Substitutions in a minibinder against ATP synthase subunit delta

The target is ATP synthase subunit delta from Saprospira grandis.

Target sequence: MSISRIAARYAQSLFDLAQQEQALDQIHEDVKSIEQVVELPDFEAVMRNPLISTEKKENIFEAVFKGKIHPLALNTLMVMAEHKRERYLSAFCHFFHNLYTEYKEVSIVKLTTATAVSQAAIDNILAGFQEKGLIKKDIELEVAVDPSLVAGFVLEFNDKVYNASVAQKLSELRTKFSQNLYTKNI

Starting binder: GDDEEEEKKKINRAIFNFWVDIFLNNAEELKEMEAKGASKKELKKQALRVIVTIIIAFVLANSVGELERPKKLFKENLPILEKVAKEQ

Here is the predicted structure of the unmutated complex.
Amino acid sequence: MSISRIAARYAQSLFDLAQQEQALDQIHEDVKSIEQVVELPDFEAVMRNPLISTEKKENIFEAVFKGKIHPLALNTLMVMAEHKRERYLSAFCHFFHNLYTEYKEVSIVKLTTATAVSQAAIDNILAGFQEKGLIKKDIELEVAVDPSLVAGFVLEFNDKVYNASVAQKLSELRTKFSQNLYTKNI
Amino acid sequence: GDDEEEEKKKINRAIFNFWVDIFLNNAEELKEMEAKGASKKELKKQALRVIVTIIIAFVLANSVGELERPKKLFKENLPILEKVAKEQ
Repeated sequence: MSISRIAARYAQSLFDLAQQEQALDQIHEDVKSIEQVVELPDFEAVMRNPLISTEKKENIFEAVFKGKIHPLALNTLMVMAEHKRERYLSAFCHFFHNLYTEYKEVSIVKLTTATAVSQAAIDNILAGFQEKGLIKKDIELEVAVDPSLVAGFVLEFNDKVYNASVAQKLSELRTKFSQNLYTKNI
Repeated sequence: GDDEEEEKKKINRAIFNFWVDIFLNNAEELKEMEAKGASKKELKKQALRVIVTIIIAFVLANSVGELERPKKLFKENLPILEKVAKEQ
């Protein structure tokens, strides 16, 4: 079993338990704190030392983390030490962060309109994109007004831009008209 | 027998001394970084190394019965740790 599969399994187990206990946000912060420690070269060195017993490694986890992180997170570290998997702690933290990011993916969606619009109009615009699965139902919305659009809107999400403005349509027509005149005369 | 047990004690003491030395080096580096005006972020990261390495030394000290040395060394370096913790 590859190193990445081992670390991912521990991360998935803690993630599932954290969801079940409704402590995911707290445990995510705790895993960030764990990451800061386990990525220290000194900490990696002590954990990789074969002459230091599992009991001593567990005592180190308790001395550093007990009372400062959620018991589920601490127990996961203890289980990893018992299974001789403490050398994968950095990868474990990284996989947990990736799971959290995917679960809590907050698509910052920026909607720019030509004029101020009602919340109902905003909801209708967003509903079309949500129904097609292009944006999530739980989003962080930024609204701006830019009269240079003339009419319509621009929606920005997930590194994509959907431009449904009149200004864009006019620009496209100007380009096509100029290209057609140039191409036909040549 | 007695030779094997004596060798184990030597190994445990060497490991303990090694981690005390790591703590001392990290503490000295923290003092140098503070004196040179290192950023708050860099100072807090180095202070974390100091704290973690002294904790490792304390855990290892139990196995060799030498708690007084890490206590003294921690006390001597507490002022710089407190100063870094108070920086805004």

All structures and binding changes here are computed predictions, and none has been confirmed by measurement.

The first mutant is I15L/L48F. Binder I15, on helix 1, rests against target L51 and I52, while L48, on helix 2, meets target Q36, V37 and L40. Compared with the parent sequence (the best design so far, here the starting one), it shows a large loss of predicted affinity and is dropped. Both new residues keep the same partners, but binder V52 loses target V37, and binder N12 gains a hydrogen bond to target K56. The bulkier phenylalanine may disturb nearby packing, though I15L could contribute.

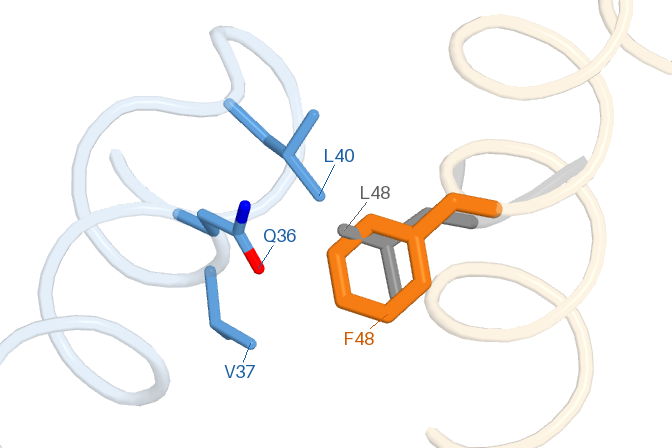
L48F beside target Q36, V37 and L40, with the old side chain gray, the new one orange and target residues blue. In every panel, a dashed line is a polar contact in that particular model; the discussion ignores those that don't recur across predictions.

In I22F/I56L, the original I22 on helix 1 touches target D42, and I56 on helix 2 sits against target V46 and I60. This mutant is predicted to bind far less strongly than the parent sequence. It cannot be placed reliably on the target, so its contacts are unknown. Both substitutions remain hydrophobic, which suggests a problem of shape.

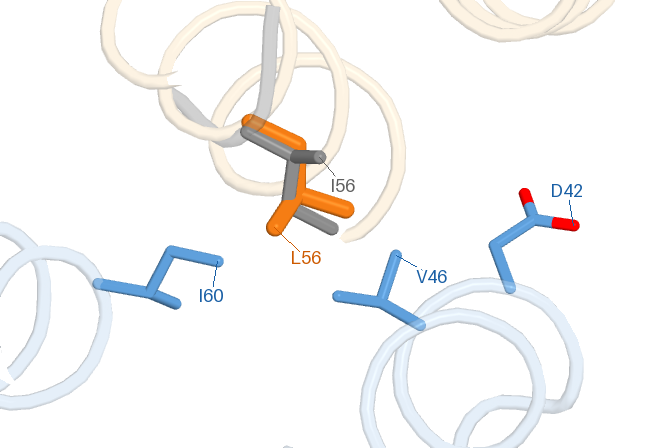
I56L with target D42, V46 and I60.

N12D/K72R changes residues on helices 1 and 3 that have no steady target contact. The prediction is that this mutant binds more tightly, and it becomes the parent sequence. D12 forms a salt bridge with target K56, while R72 still makes no lasting contact. The new charge pair is the likeliest explanation, even though binder K8 now brings a like charge near that lysine, but neither substitution is tested separately.

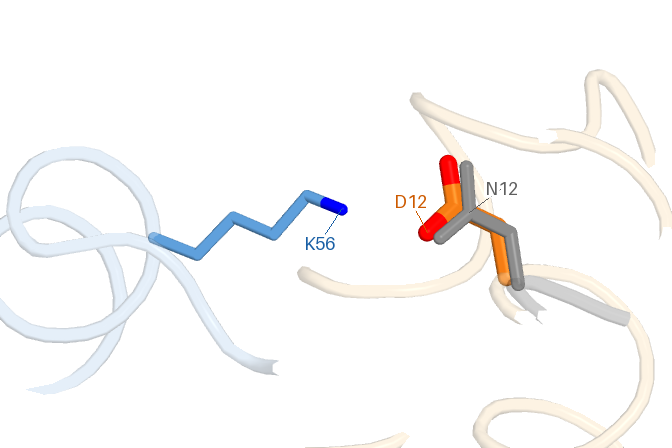
N12D with target K56.

V59P/S63A alters helix 2, where V59 lies against target N59 and I60, and S63 hydrogen-bonds to target K56. With these substitutions, affinity is expected to fall sharply, so the parent sequence stays. No dependable bound structure emerges. Proline probably distorts the helix, and alanine lacks the hydroxyl for a side-chain hydrogen bond.

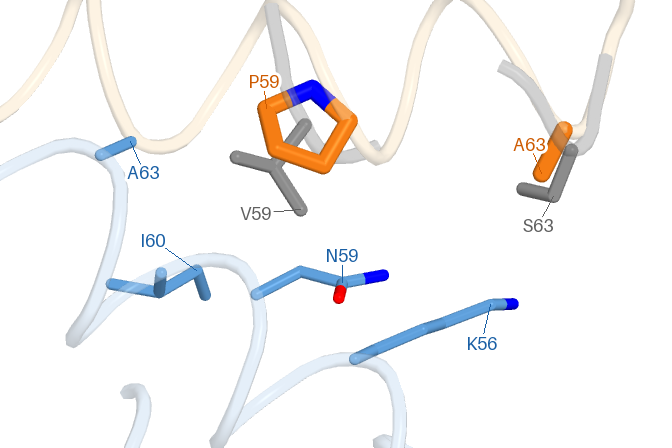
V59P and S63A with target K56, N59, I60 and A63.

K10A/F18Q replaces two helix 1 residues, neither in steady contact with the target. Relative to the parent sequence, the mutant shows a gain in computed affinity, and both substitutions are carried forward. A10 and Q18 make no steady contacts either, so the interface does not explain the gain.

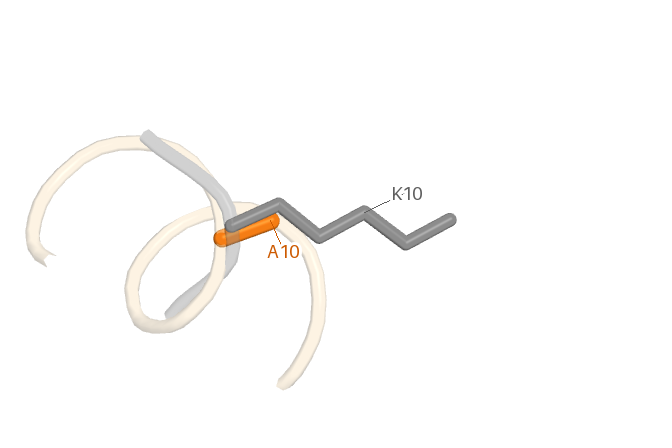
K10A, with no target residue near enough to draw.

I56F/S63Q changes the isoleucine facing target V46 and I60, along with a serine that now only grazes target K56. Modelled binding is much weaker than for the parent sequence, and the mutant is discarded. Its position on the target is uncertain. An aromatic ring may fit poorly where the isoleucine sat, though the glutamine cannot be cleared of blame.

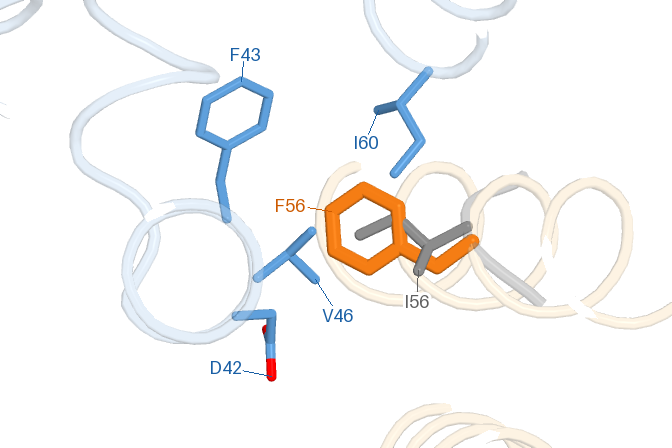
I56F with target D42, F43, V46 and I60.

In W19F/E66L, the helix 1 tryptophan covers target D42, A45 and V46, while loop residue E66 has no steady partner. This mutant is expected to bind less tightly than the parent sequence and is not kept. F19 retains target A45 and V46 but loses D42, and L66 stays uninvolved. Binder I22 picks up target D42 and binder I56 reaches target F43, but these contacts apparently fail to make up for the smaller ring.

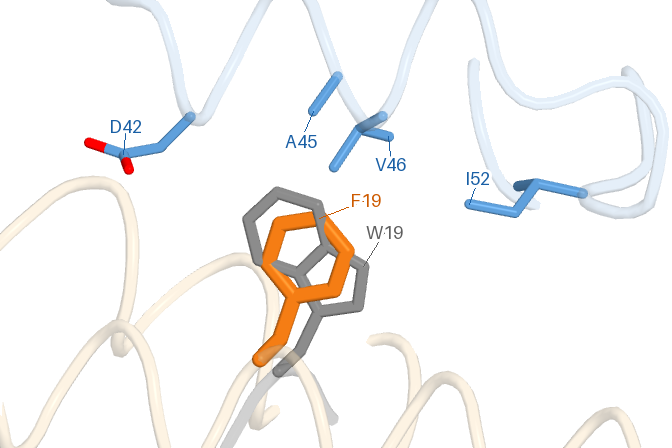
W19F with target D42, A45, V46 and I52.

I55V/V59N involves two helix 2 residues: I55, against target A63 and V64, and V59, against target N59 and I60. With this pair, predicted affinity decreases greatly, and the parent sequence stands. V55 keeps both partners, whereas the new asparagine touches only target I60. Trimming one hydrophobic side chain and making another polar probably leaves this nonpolar patch less well covered.

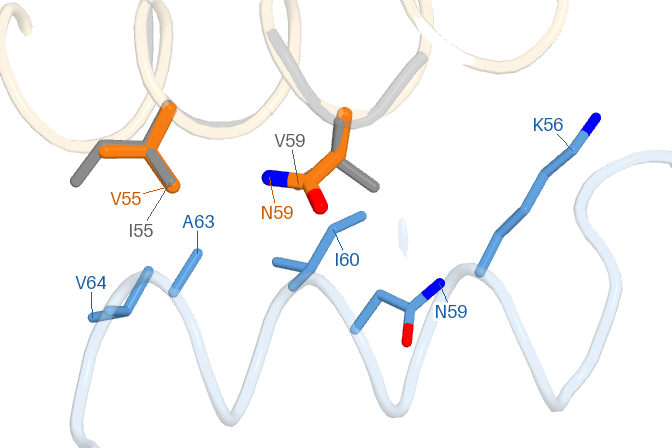
V59N and I55V with target K56, N59, I60, A63 and V64.

L48F/I56V returns to the leucine on target Q36, V37 and L40 and the isoleucine on target V46 and I60. Against the parent sequence, it shows a large computed loss of affinity and is set aside. Both positions keep their partners, while binder W19 loses target A45 and binder I22 gains target D42. These modest shifts hardly explain so large a drop. L48F appears in two poor mutants, which casts suspicion on it, but the shorter valine may also pack less snugly.

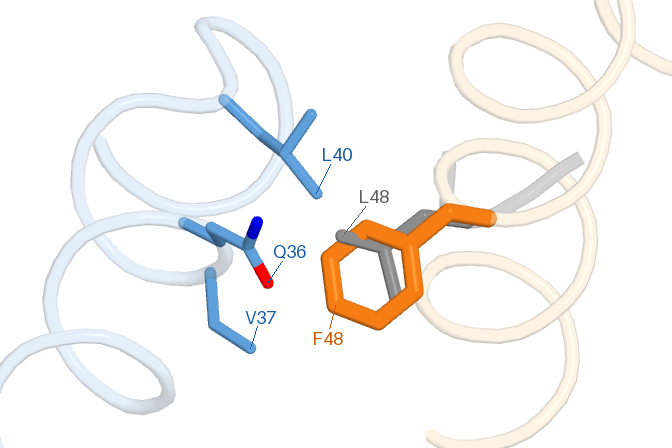
L48F with target Q36, V37 and L40.

I56D/S63K puts charges in place of I56, which contacts target V46 and I60, and S63, which brushes target K56. The mutant is modelled as binding far less strongly than the parent sequence, which is retained. No convincing bound arrangement is found. Burying aspartate against hydrophobic residues is likely costly, and the new lysine may repel target K56.

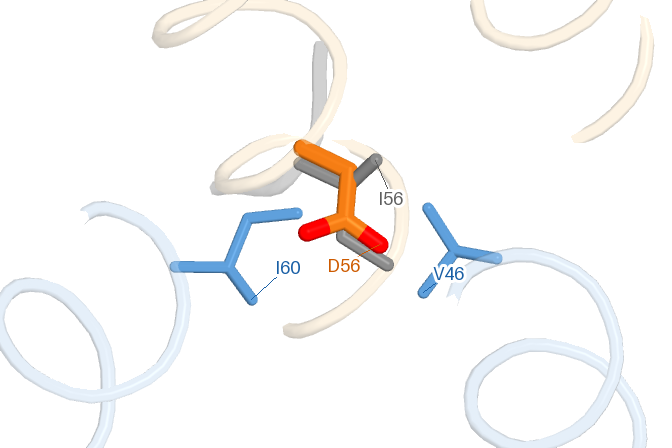
I56D, laid onto the earlier design's pose, with target V46 and I60.

K45Y/L73A changes K45 on helix 2 and L73 on helix 3, both without a steady target contact. This mutant is predicted to bind more tightly and becomes the parent sequence. Y45 now lies against target L40, A73 has no partner, and binder L48 loses target V37. The tyrosine ring plausibly helps by covering more of the target leucine, although L73A may play a part.

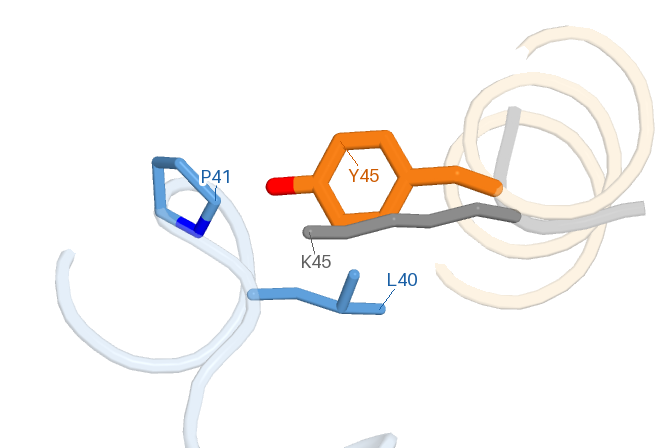
K45Y with target L40 and P41.

Y45K/V50A turns the tyrosine on target L40 back into lysine and shortens V50, a helix 2 residue with no steady target contact. With these changes, affinity is expected to decrease, so Y45 and V50 stay. Neither new residue holds a contact with the target. This supports a benefit from the tyrosine, with the caveat that V50A comes along too.

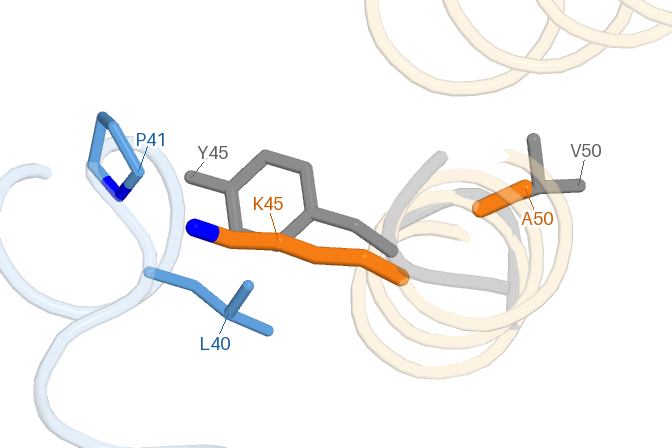
Y45K and V50A with target L40 and P41.

In L48W/L60I, both on helix 2, L48 starts against target Q36 and L40, and L60 just reaches target K56. Compared with the parent sequence, the mutant loses a great deal of predicted affinity and is dropped. W48 only skims target L40, and binder I60 only skims target I52. Binder I11 loses target L51, while binder V52 gains target F43 and S63 hydrogen-bonds to target K56. Changes this widespread suggest that the large ring shifts how the binder sits.

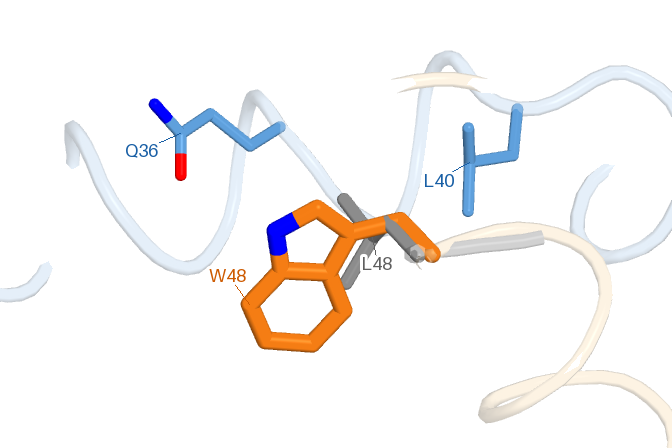
L48W with target Q36 and L40.

I22V/R49P replaces I22, now in light contact with target D42, and helix 2 residue R49, which leans on target L40 and forms a salt bridge with D42. Computed binding is weaker than for the parent sequence, so neither is kept. V22 contacts target D42 and P49 still meets target L40, but the salt bridge is gone and binder Y45 loses L40. The missing charge pair and a proline within the helix are both plausible causes.

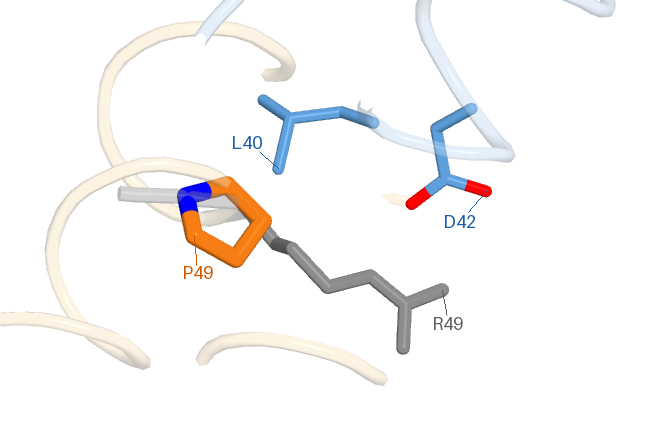
R49P with target L40 and D42.

N26D/V59K changes helix 1 residue N26, hydrogen-bonded to target D42, and V59, which rests on target N59 and I60. The mutant is expected to bind far less tightly than the parent sequence and is not adopted. Its placement is too uncertain to read contacts from. Aspartate would likely repel target D42, and lysine puts a charge beside the hydrophobic target I60.

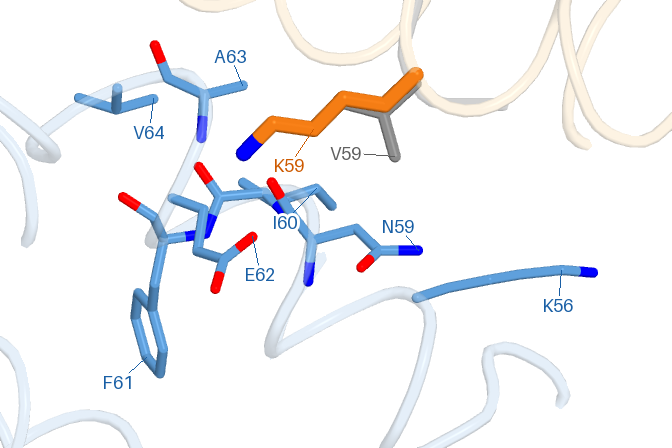
V59K, laid onto the earlier design's pose, with target K56, N59, I60, F61, E62, A63 and V64.

The best design overall carries K10A/N12D/F18Q/K45Y/K72R/L73A. It is predicted to bind far better than the starting binder, and its interface is modelled with confidence.

Final sequence: GDDEEEEKKAIDRAIFNQWVDIFLNNAEELKEMEAKGASKKELKYQALRVIVTIIIAFVLANSVGELERPKRAFKENLPILEKVAKEQ

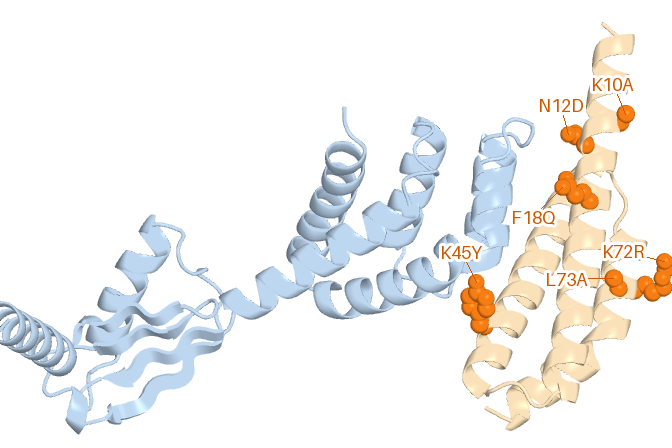
The whole final complex, with the target pale blue, the binder pale orange and side chains that differ from the start as orange spheres.

For this target, the predictions favor an aliphatic face on binder helix 2: L48 on target Q36 and L40, V52 on target V37 and L40, I55 on target A63 and V64, I56 on target V46 and I60, and V59 on target N59 and I60. A tyrosine at binder position 45 extends that face over target L40. Helix 1 adds hydrophobic I11 and I15 at the target's L51 and I52 loop, and the broad ring of W19 across target D42, A45 and V46.

The favored polar contacts center on two target charges. Target D42 takes a salt bridge from binder R49 and a hydrogen bond from N26, with T53 alongside, while target K56 pairs with an acidic residue at binder position 12.

Because substitutions come in pairs, individual blame is an inference. Still, the predictions argue against aromatics at binder position 48, a smaller ring at 19, prolines in helix 2, and like charges facing target D42 or K56. They also favor leaving binder I56 and V59 alone, since every mutant that changes either fares far worse, even those with leucine or valine at 56.